# Designing a minibinder for a bacterial 8-oxo-dGTP diphosphatase

The target is an 8-oxo-dGTP diphosphatase from a Candidatus Aminicenantes bacterium. Enzymes of this kind break down an oxidized nucleotide before it can enter DNA.

Target sequence: MVKVVAAVIEQGGRFLLARRPEGGPYGSLWEFPGGKVEPGETPEEALQRELKEELGIEAEIKEHLLSFPFRSSHLNVDFIVYRAHLKKGHLQPHDHDELQWVKPEKLMKYALAEPDHFIAEKLQNESAHDKRDAPSDQGKGEKR

The site spans a strand (Leu66 to Arg71), the loop after it (Ser72 to His74) and a helical stretch (Glu114 to Arg132). The binder has 76 residues and faces this site with its first two helices.

Starting binder: MSEEEYDKKLAERAREARERLNEILKKAKNPEMLSKMREQFMQVMMSVWEKAGKMTLEEFDELMEELFKQFEKLLQ

A model of the two together, with the target as the first chain:
Amino acid sequence: MVKVVAAVIEQGGRFLLARRPEGGPYGSLWEFPGGKVEPGETPEEALQRELKEELGIEAEIKEHLLSFPFRSSHLNVDFIVYRAHLKKGHLQPHDHDELQWVKPEKLMKYALAEPDHFIAEKLQNESAHDKRDAPSDQGKGEKR
Amino acid sequence: MSEEEYDKKLAERAREARERLNEILKKAKNPEMLSKMREQFMQVMMSVWEKAGKMTLEEFDELMEELFKQFEKLLQ
Repeated sequence: MVKVVAAVIEQGGRFLLARRPEGGPYGSLWEFPGGKVEPGETPEEALQRELKEELGIEAEIKEHLLSFPFRSSHLNVDFIVYRAHLKKGHLQPHDHDELQWVKPEKLMKYALAEPDHFIAEKLQNESAHDKRDAPSDQGKGEKR
Repeated sequence: MSEEEYDKKLAERAREARERLNEILKKAKNPEMLSKMREQFMQVMMSVWEKAGKMTLEEFDELMEELFKQFEKLLQ
């Protein structure tokens, strides 16, 4: 089965989205950057290579975020998604026609490719969860 | 219908389902309920696209109605 890696690159509470060029079944849709794992690569190696090729950067690959199969007329792949941080370089859209840093609550306002909706939903849900875990009134549990 | 036509119709239905979800999430009583509904919706949609072409659009519609019916019960 073909594996596709994607990166959730985070900076200042925002996530990087990239718009595909016009043409093809996913033209002009927004995605999280990534690409196919080639023979002999680990997923992390593939993601490093793709980010260098597509964006001109070196990234620190962080924790796994989610994996899911996706089956359509144009894709028959398993996605593997990692968080990543920019380590070196300046973003250059070598394979995309636009890049945007997007707040979690704004991700769903972009015309995302269908599989990228799952990534965006995961990020929105984690953002809401992180705010719930903030220490505030949670110490109210008293012994009565 | 062709696989491509099916994909387009399924994607449109998924978009409509996400809009419906957003309306339901406005009614969530607390962040935990909202998070649970969102996670359940995402898991169901992942299952749908794992099986794309093996589920009729009518079966998808029935699945969505059952899921949102469960969400409405949680809101009561």

All structures and binding effects here are computed estimates, which experiments would have to confirm. Each variant makes one or two substitutions in the parent, the best binder up to that point.

## 1. What do E4S and A52N do together?

In the binder's first helix, Glu4 hydrogen-bonds to target His74 and rests against it. Ala52, in a binder loop, grazes target Arg71.

The variant scores about level with the parent and is not kept. Ser4 only brushes target Ser73, while Asn52 leans on Arg71. A loss and a gain may cancel, or neither may matter much.

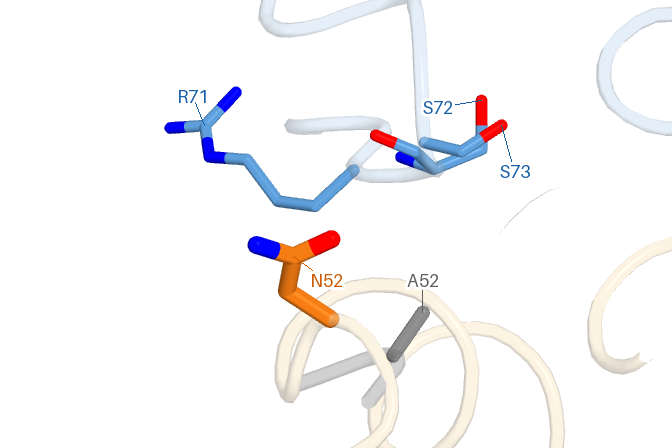
A52N is shown near target Arg71, Ser72 and Ser73, with the old side chain gray, the new one orange and target residues blue. Throughout, dashed lines are the polar contacts of just the one model drawn; the text counts only contacts that most of the models share.

## 2. How does L21F fare?

Leu21, in the binder's first helix, has no lasting contact with the target.

With phenylalanine there, the variant is a poorer predicted binder. The ring just reaches target Glu121, and binder Ser35 loses its backbone hydrogen bond to target Asn125. The extra bulk may nudge the second helix out of place.

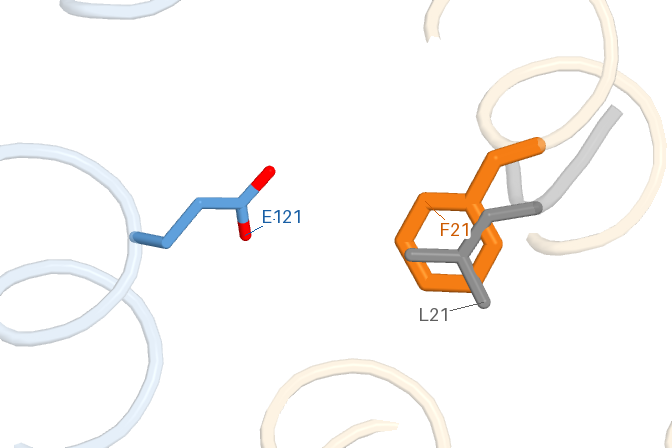
L21F is shown beside target Glu121.

## 3. What comes of pairing E3L with N22A?

Both positions lie in the binder's first helix. Glu3 skims target Ser73, and Asn22 makes no regular contact.

This variant scores above the parent and replaces it. Leu3 also skims Ser73 and Ala22 stays clear of the target, so contacts do not explain the gain. Alanine favors helices more than asparagine does, which could help, but the two effects cannot be separated.

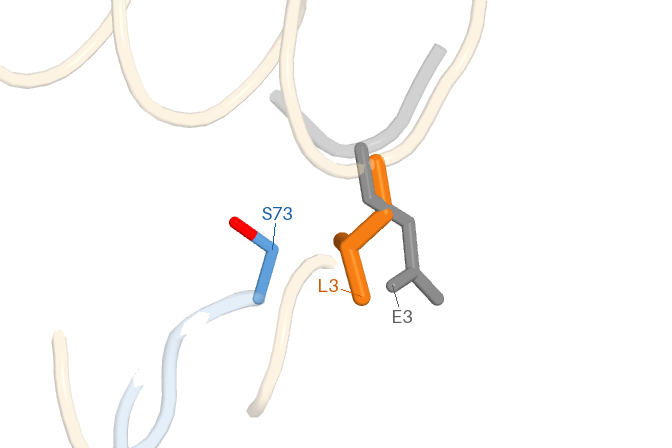
E3L is shown next to target Ser73.

## 4. What happens with A52G?

In the current parent, the binder's loop residue Ala52 sits against target Arg71.

Glycine gives a better predicted binder, and A52G is carried forward. Gly52 has only faint contact with Arg71, so added contact is not the cause. Glycine allows backbone angles that other residues resist, and may let the loop after the second helix turn more easily.

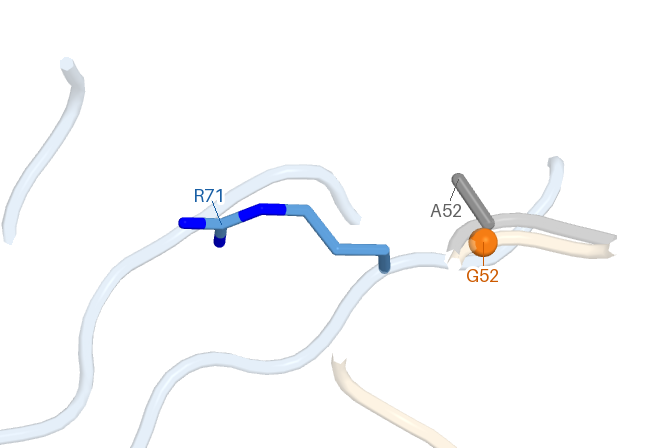
A52G is shown beside target Arg71.

## 5. How does the binder respond to E39H and W49Q?

Both are in the binder's second helix. Glu39 grazes target Asn125. Trp49 nestles among target Phe70, Ser72, Glu114 and Phe118, hydrogen-bonds to Glu114, and shares a backbone hydrogen bond with Arg71.

The variant scores far below the parent and cannot be placed reliably on the target. Losing the tryptophan is the likelier cause, since glutamine cannot supply a broad aromatic surface between the phenylalanines. A contribution from E39H remains possible.

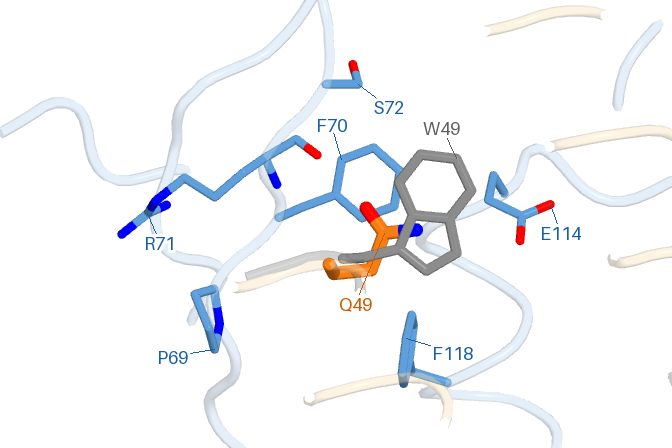
W49Q is shown among target Phe70, Arg71, Ser72, Glu114 and Phe118.

## 6. What is the effect of M42N with M46L?

These methionines lie one turn apart on the binder's second helix. Met42 contacts target Phe118, Glu121 and Lys122, while Met46 meets Phe68 and Phe118.

The result is a much poorer predicted binder. Leu46 keeps both phenylalanine contacts, but Asn42 only brushes Phe118 and Glu121. A short, polar side chain probably covers this patch badly, although M46L may share responsibility.

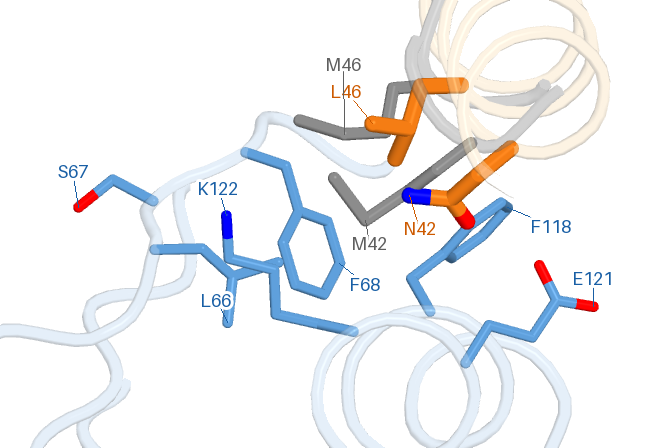
M42N and M46L are shown with target Phe68, Phe118, Glu121 and Lys122.

## 7. What does L34V change?

Leu34, early in the binder's second helix, lightly touches target Asn125.

Predicted binding is essentially unchanged, and the parent stays. Val34 makes the same glancing contact, suggesting that this peripheral position can accept a smaller hydrophobic residue.

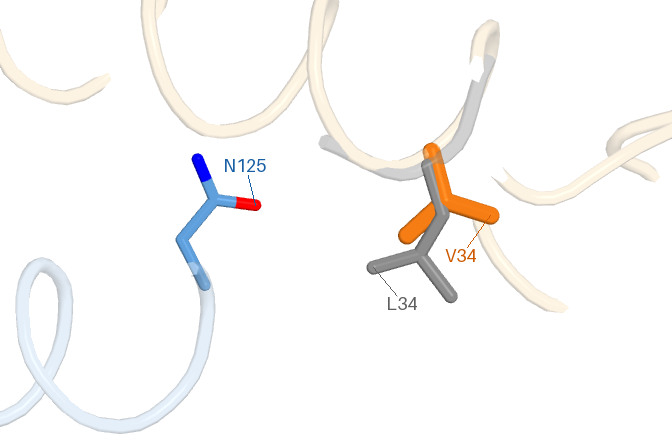
L34V is shown near target Asn125.

## 8. Where do A14G and F41E lead?

Ala14, in the binder's first helix, grazes target Glu114. Phe41, in its second, has no consistent target contact.

Together the substitutions score far below the parent, and no dependable bound arrangement emerges. The trouble may lie in the binder's own fold: glycine weakens helices, and glutamate would be costly if Phe41 belongs to the hydrophobic core. Either or both could be responsible.

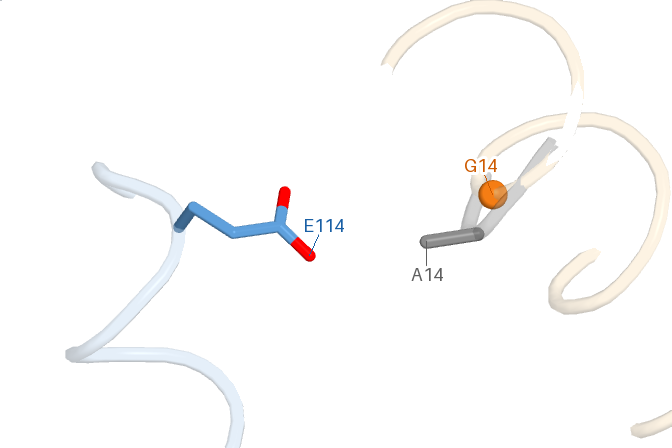
A14G is shown near target Glu114, with the variant laid onto the parent's pose.

## 9. How do S35D and G52A work out?

Ser35, in the binder's second helix, hydrogen-bonds to target Asn125, including through the backbone. Gly52 skims target Arg71, and G52A restores the starting residue.

This is a far poorer predicted binder. Ala52 rests against Arg71 again, Asp35 only brushes target Asn125 and His129, and binder Arg38 loses its salt bridge to target Glu121. Undoing the helpful glycine probably costs something, and the new negative charge may also disturb the neighboring polar contacts.

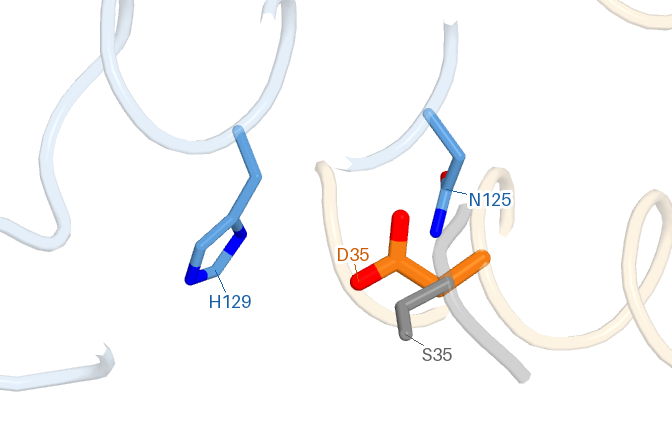
S35D is shown with target Asn125 and His129.

## 10. What follows from R38N?

From the binder's second helix, Arg38 forms a salt bridge with target Glu121 and lies along Gln124 and Asn125.

The variant scores below the parent. Asn38 retains just a light touch on Asn125, and a new contact between binder Met46 and target Leu66 does not compensate. Asparagine seems to lack both the reach and the positive charge this spot favors.

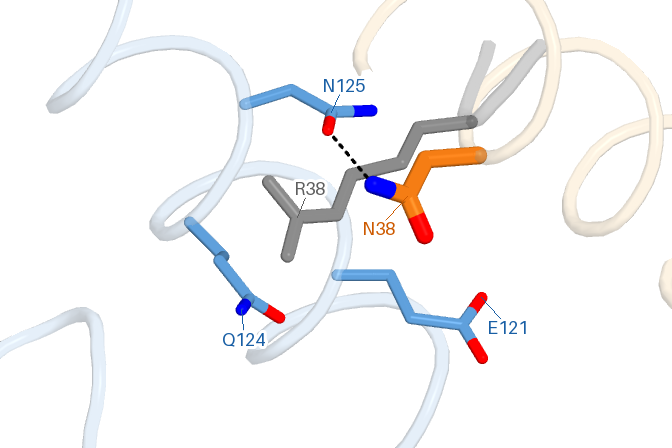
R38N is shown with target Glu121, Gln124 and Asn125.

## 11. What do E4M and R18K do as a pair?

In the binder's first helix, Glu4 rests against target His74. Arg18 forms a salt bridge with target Glu114, and both lies against and hydrogen-bonds to His117.

The pair makes a much poorer predicted binder. Met4 merely grazes target Ser73 and His74, and Lys18 keeps only the His117 hydrogen bond. Farther away, binder Ser35 loses a hydrogen bond to target Asn125, and binder Met42 loses contact with target Lys122.

Arginine's broad guanidinium group may engage two partners in a way lysine cannot, though this variant does not isolate that effect.

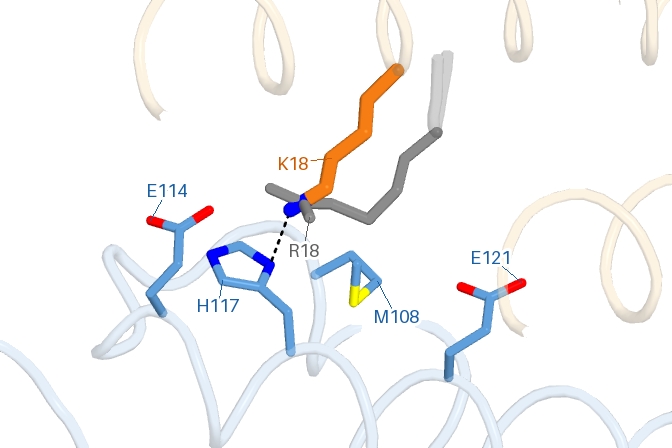
R18K is shown with target Glu114 and His117.

## 12. How do E4T and M46T affect the complex?

The binder's Glu4 contacts His74 in the target loop, while its Met46 covers target Phe68 and Phe118.

With both threonines, the variant falls far below the parent, and its position on the target is uncertain. Threonine is short, partly polar and not well suited to helices, so it plausibly leaves the phenylalanines uncovered at position 46. E4T may add to the loss.

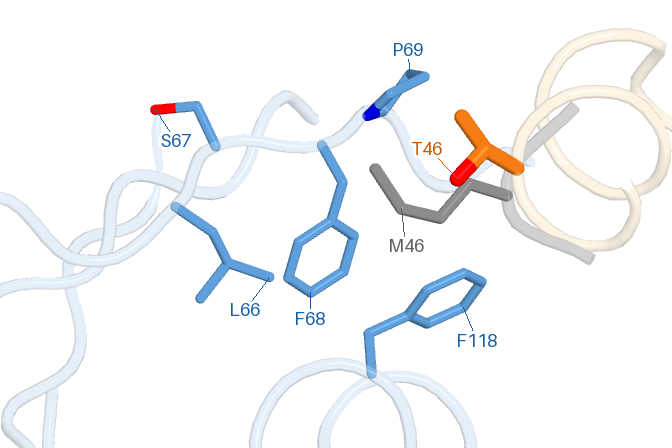
M46T is shown with target Leu66, Phe68 and Phe118.

## 13. What difference does L21V make?

In this parent, Leu21 of the binder's first helix just reaches target Glu121.

The variant scores about the same and is set aside. Val21 has no persistent target contact, so that light touch appears dispensable. Taken with L21F, this suggests the position tolerates a smaller side chain more readily than a larger one.

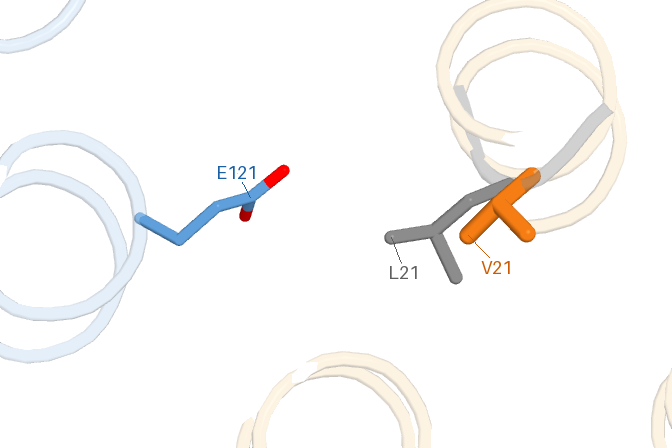
L21V is shown near target Glu121.

## 14. What results from E50I?

Glu50, at the end of the binder's second helix, sits against Pro69 on the target strand.

Isoleucine puts the variant far below the parent. Ile50 still meets Pro69, so the contacts offer no explanation. Glutamate may suit a partly exposed position near the positive target Arg71, although no salt bridge is seen.

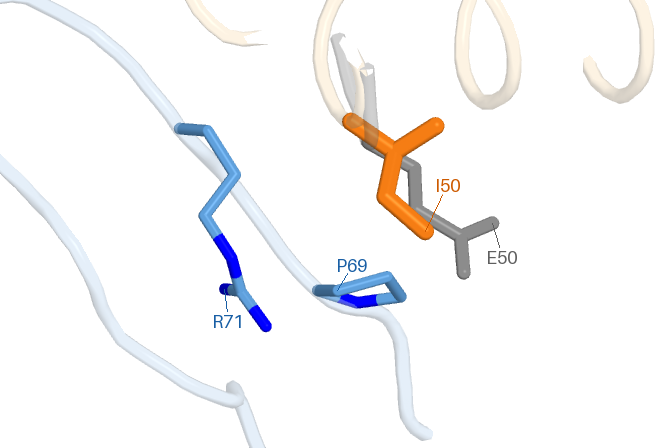
E50I is shown with target Pro69 and Arg71.

## 15. What does E4I do on its own?

Near the start of the binder's first helix, Glu4 lies against target His74.

The variant is a poorer predicted binder. Ile4 only skims target Ser73 and His74, and extra contacts from binder Arg38 to target Glu121 and Asn125 do not make up for it. This polar loop may disfavor a hydrophobic partner at position 4. Glutamate itself may not be essential, since the variant with Ser4 and Asn52 holds level.

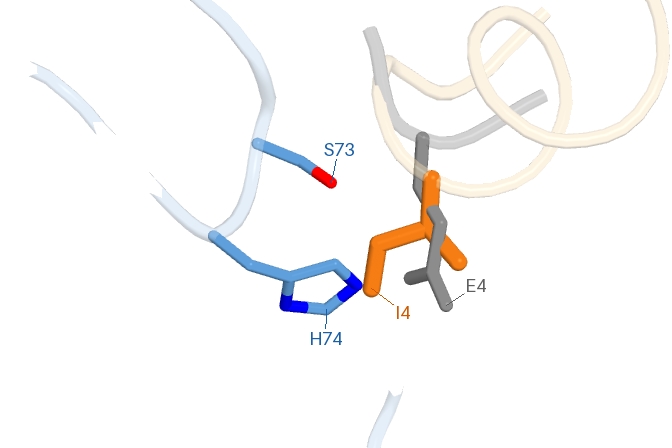
E4I is shown with target Ser73 and His74.

## 16. How does E50L turn out?

This substitution again replaces binder Glu50, which rests against target Pro69.

The variant scores below the parent, though by less than E50I. Leu50 also keeps the Pro69 contact, so both losses may reflect removing a charged, water-friendly group. Leucine suits a helix better than beta-branched isoleucine, which could explain the milder drop.

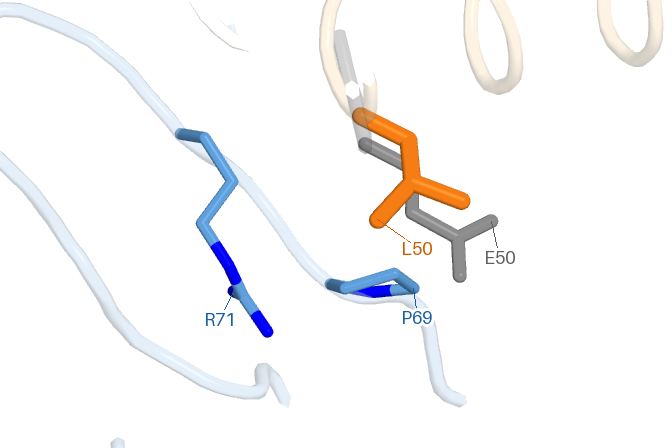
E50L is shown with target Pro69 and Arg71.

## 17. What happens with M42L?

Met42, midway along the binder's second helix, contacts target Phe118, Glu121 and Lys122.

Leucine makes this a better predicted binder, and the substitution is kept. Leu42 retains all those partners, unlike the earlier Asn42. It may cover the ring and the nonpolar stems of the charged residues with less flexibility to lose on binding.

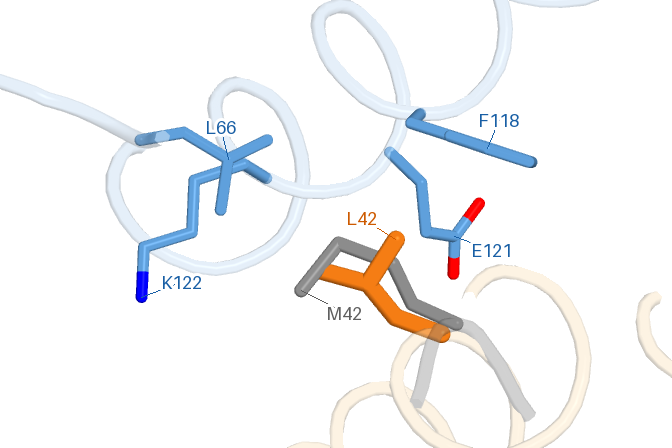
M42L is shown with target Phe118, Glu121 and Lys122.

## The resulting design

The best design carries E3L, N22A, M42L and A52G. It scores far above the starting binder, and its interface is predicted with confidence.

Final binder: MSLEEYDKKLAERAREARERLAEILKKAKNPEMLSKMREQFLQVMMSVWEKGGKMTLEEFDELMEELFKQFEKLLQ

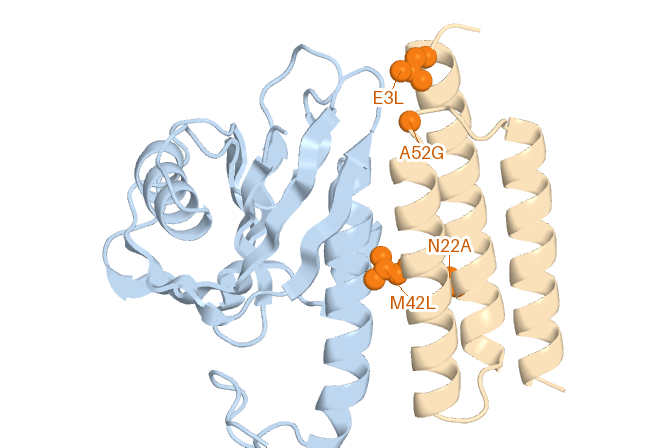
The final complex is shown with the target pale blue, the binder pale orange and side chains that differ from the start as orange spheres.

## What this target wants from a binder

The predictions favor a hydrophobic helix face over the target's aromatic patch. Binder Leu42, Met45, Met46 and Trp49 all meet target Phe118, with Met46 also reaching Leu66 and Phe68, and Trp49 reaching Phe70. Leucine is preferred to methionine at 42. A long nonpolar side chain at 46 and tryptophan at 49 look worth keeping, though neither is changed alone.

Around this patch, the modelled interface pairs polar groups. Binder Arg18, Arg38 and Glu39 form salt bridges with target Glu114, Glu121 and Lys122, respectively. Binder Ser35 hydrogen-bonds to target Asn125, and binder Asp7, never varied, to target Ser73. Glutamate suits binder positions 4 and 50, and glycine suits the loop at 52.

The predictions argue against hydrophobic replacements at binder positions 4 and 50, an aromatic ring at 21, and a short neutral residue at 38. With less certainty, because the evidence comes from paired substitutions, they also discourage smaller polar residues at 42, 46 and 49, lysine at 18, aspartate at 35, and changes likely to weaken the binder's helices or core.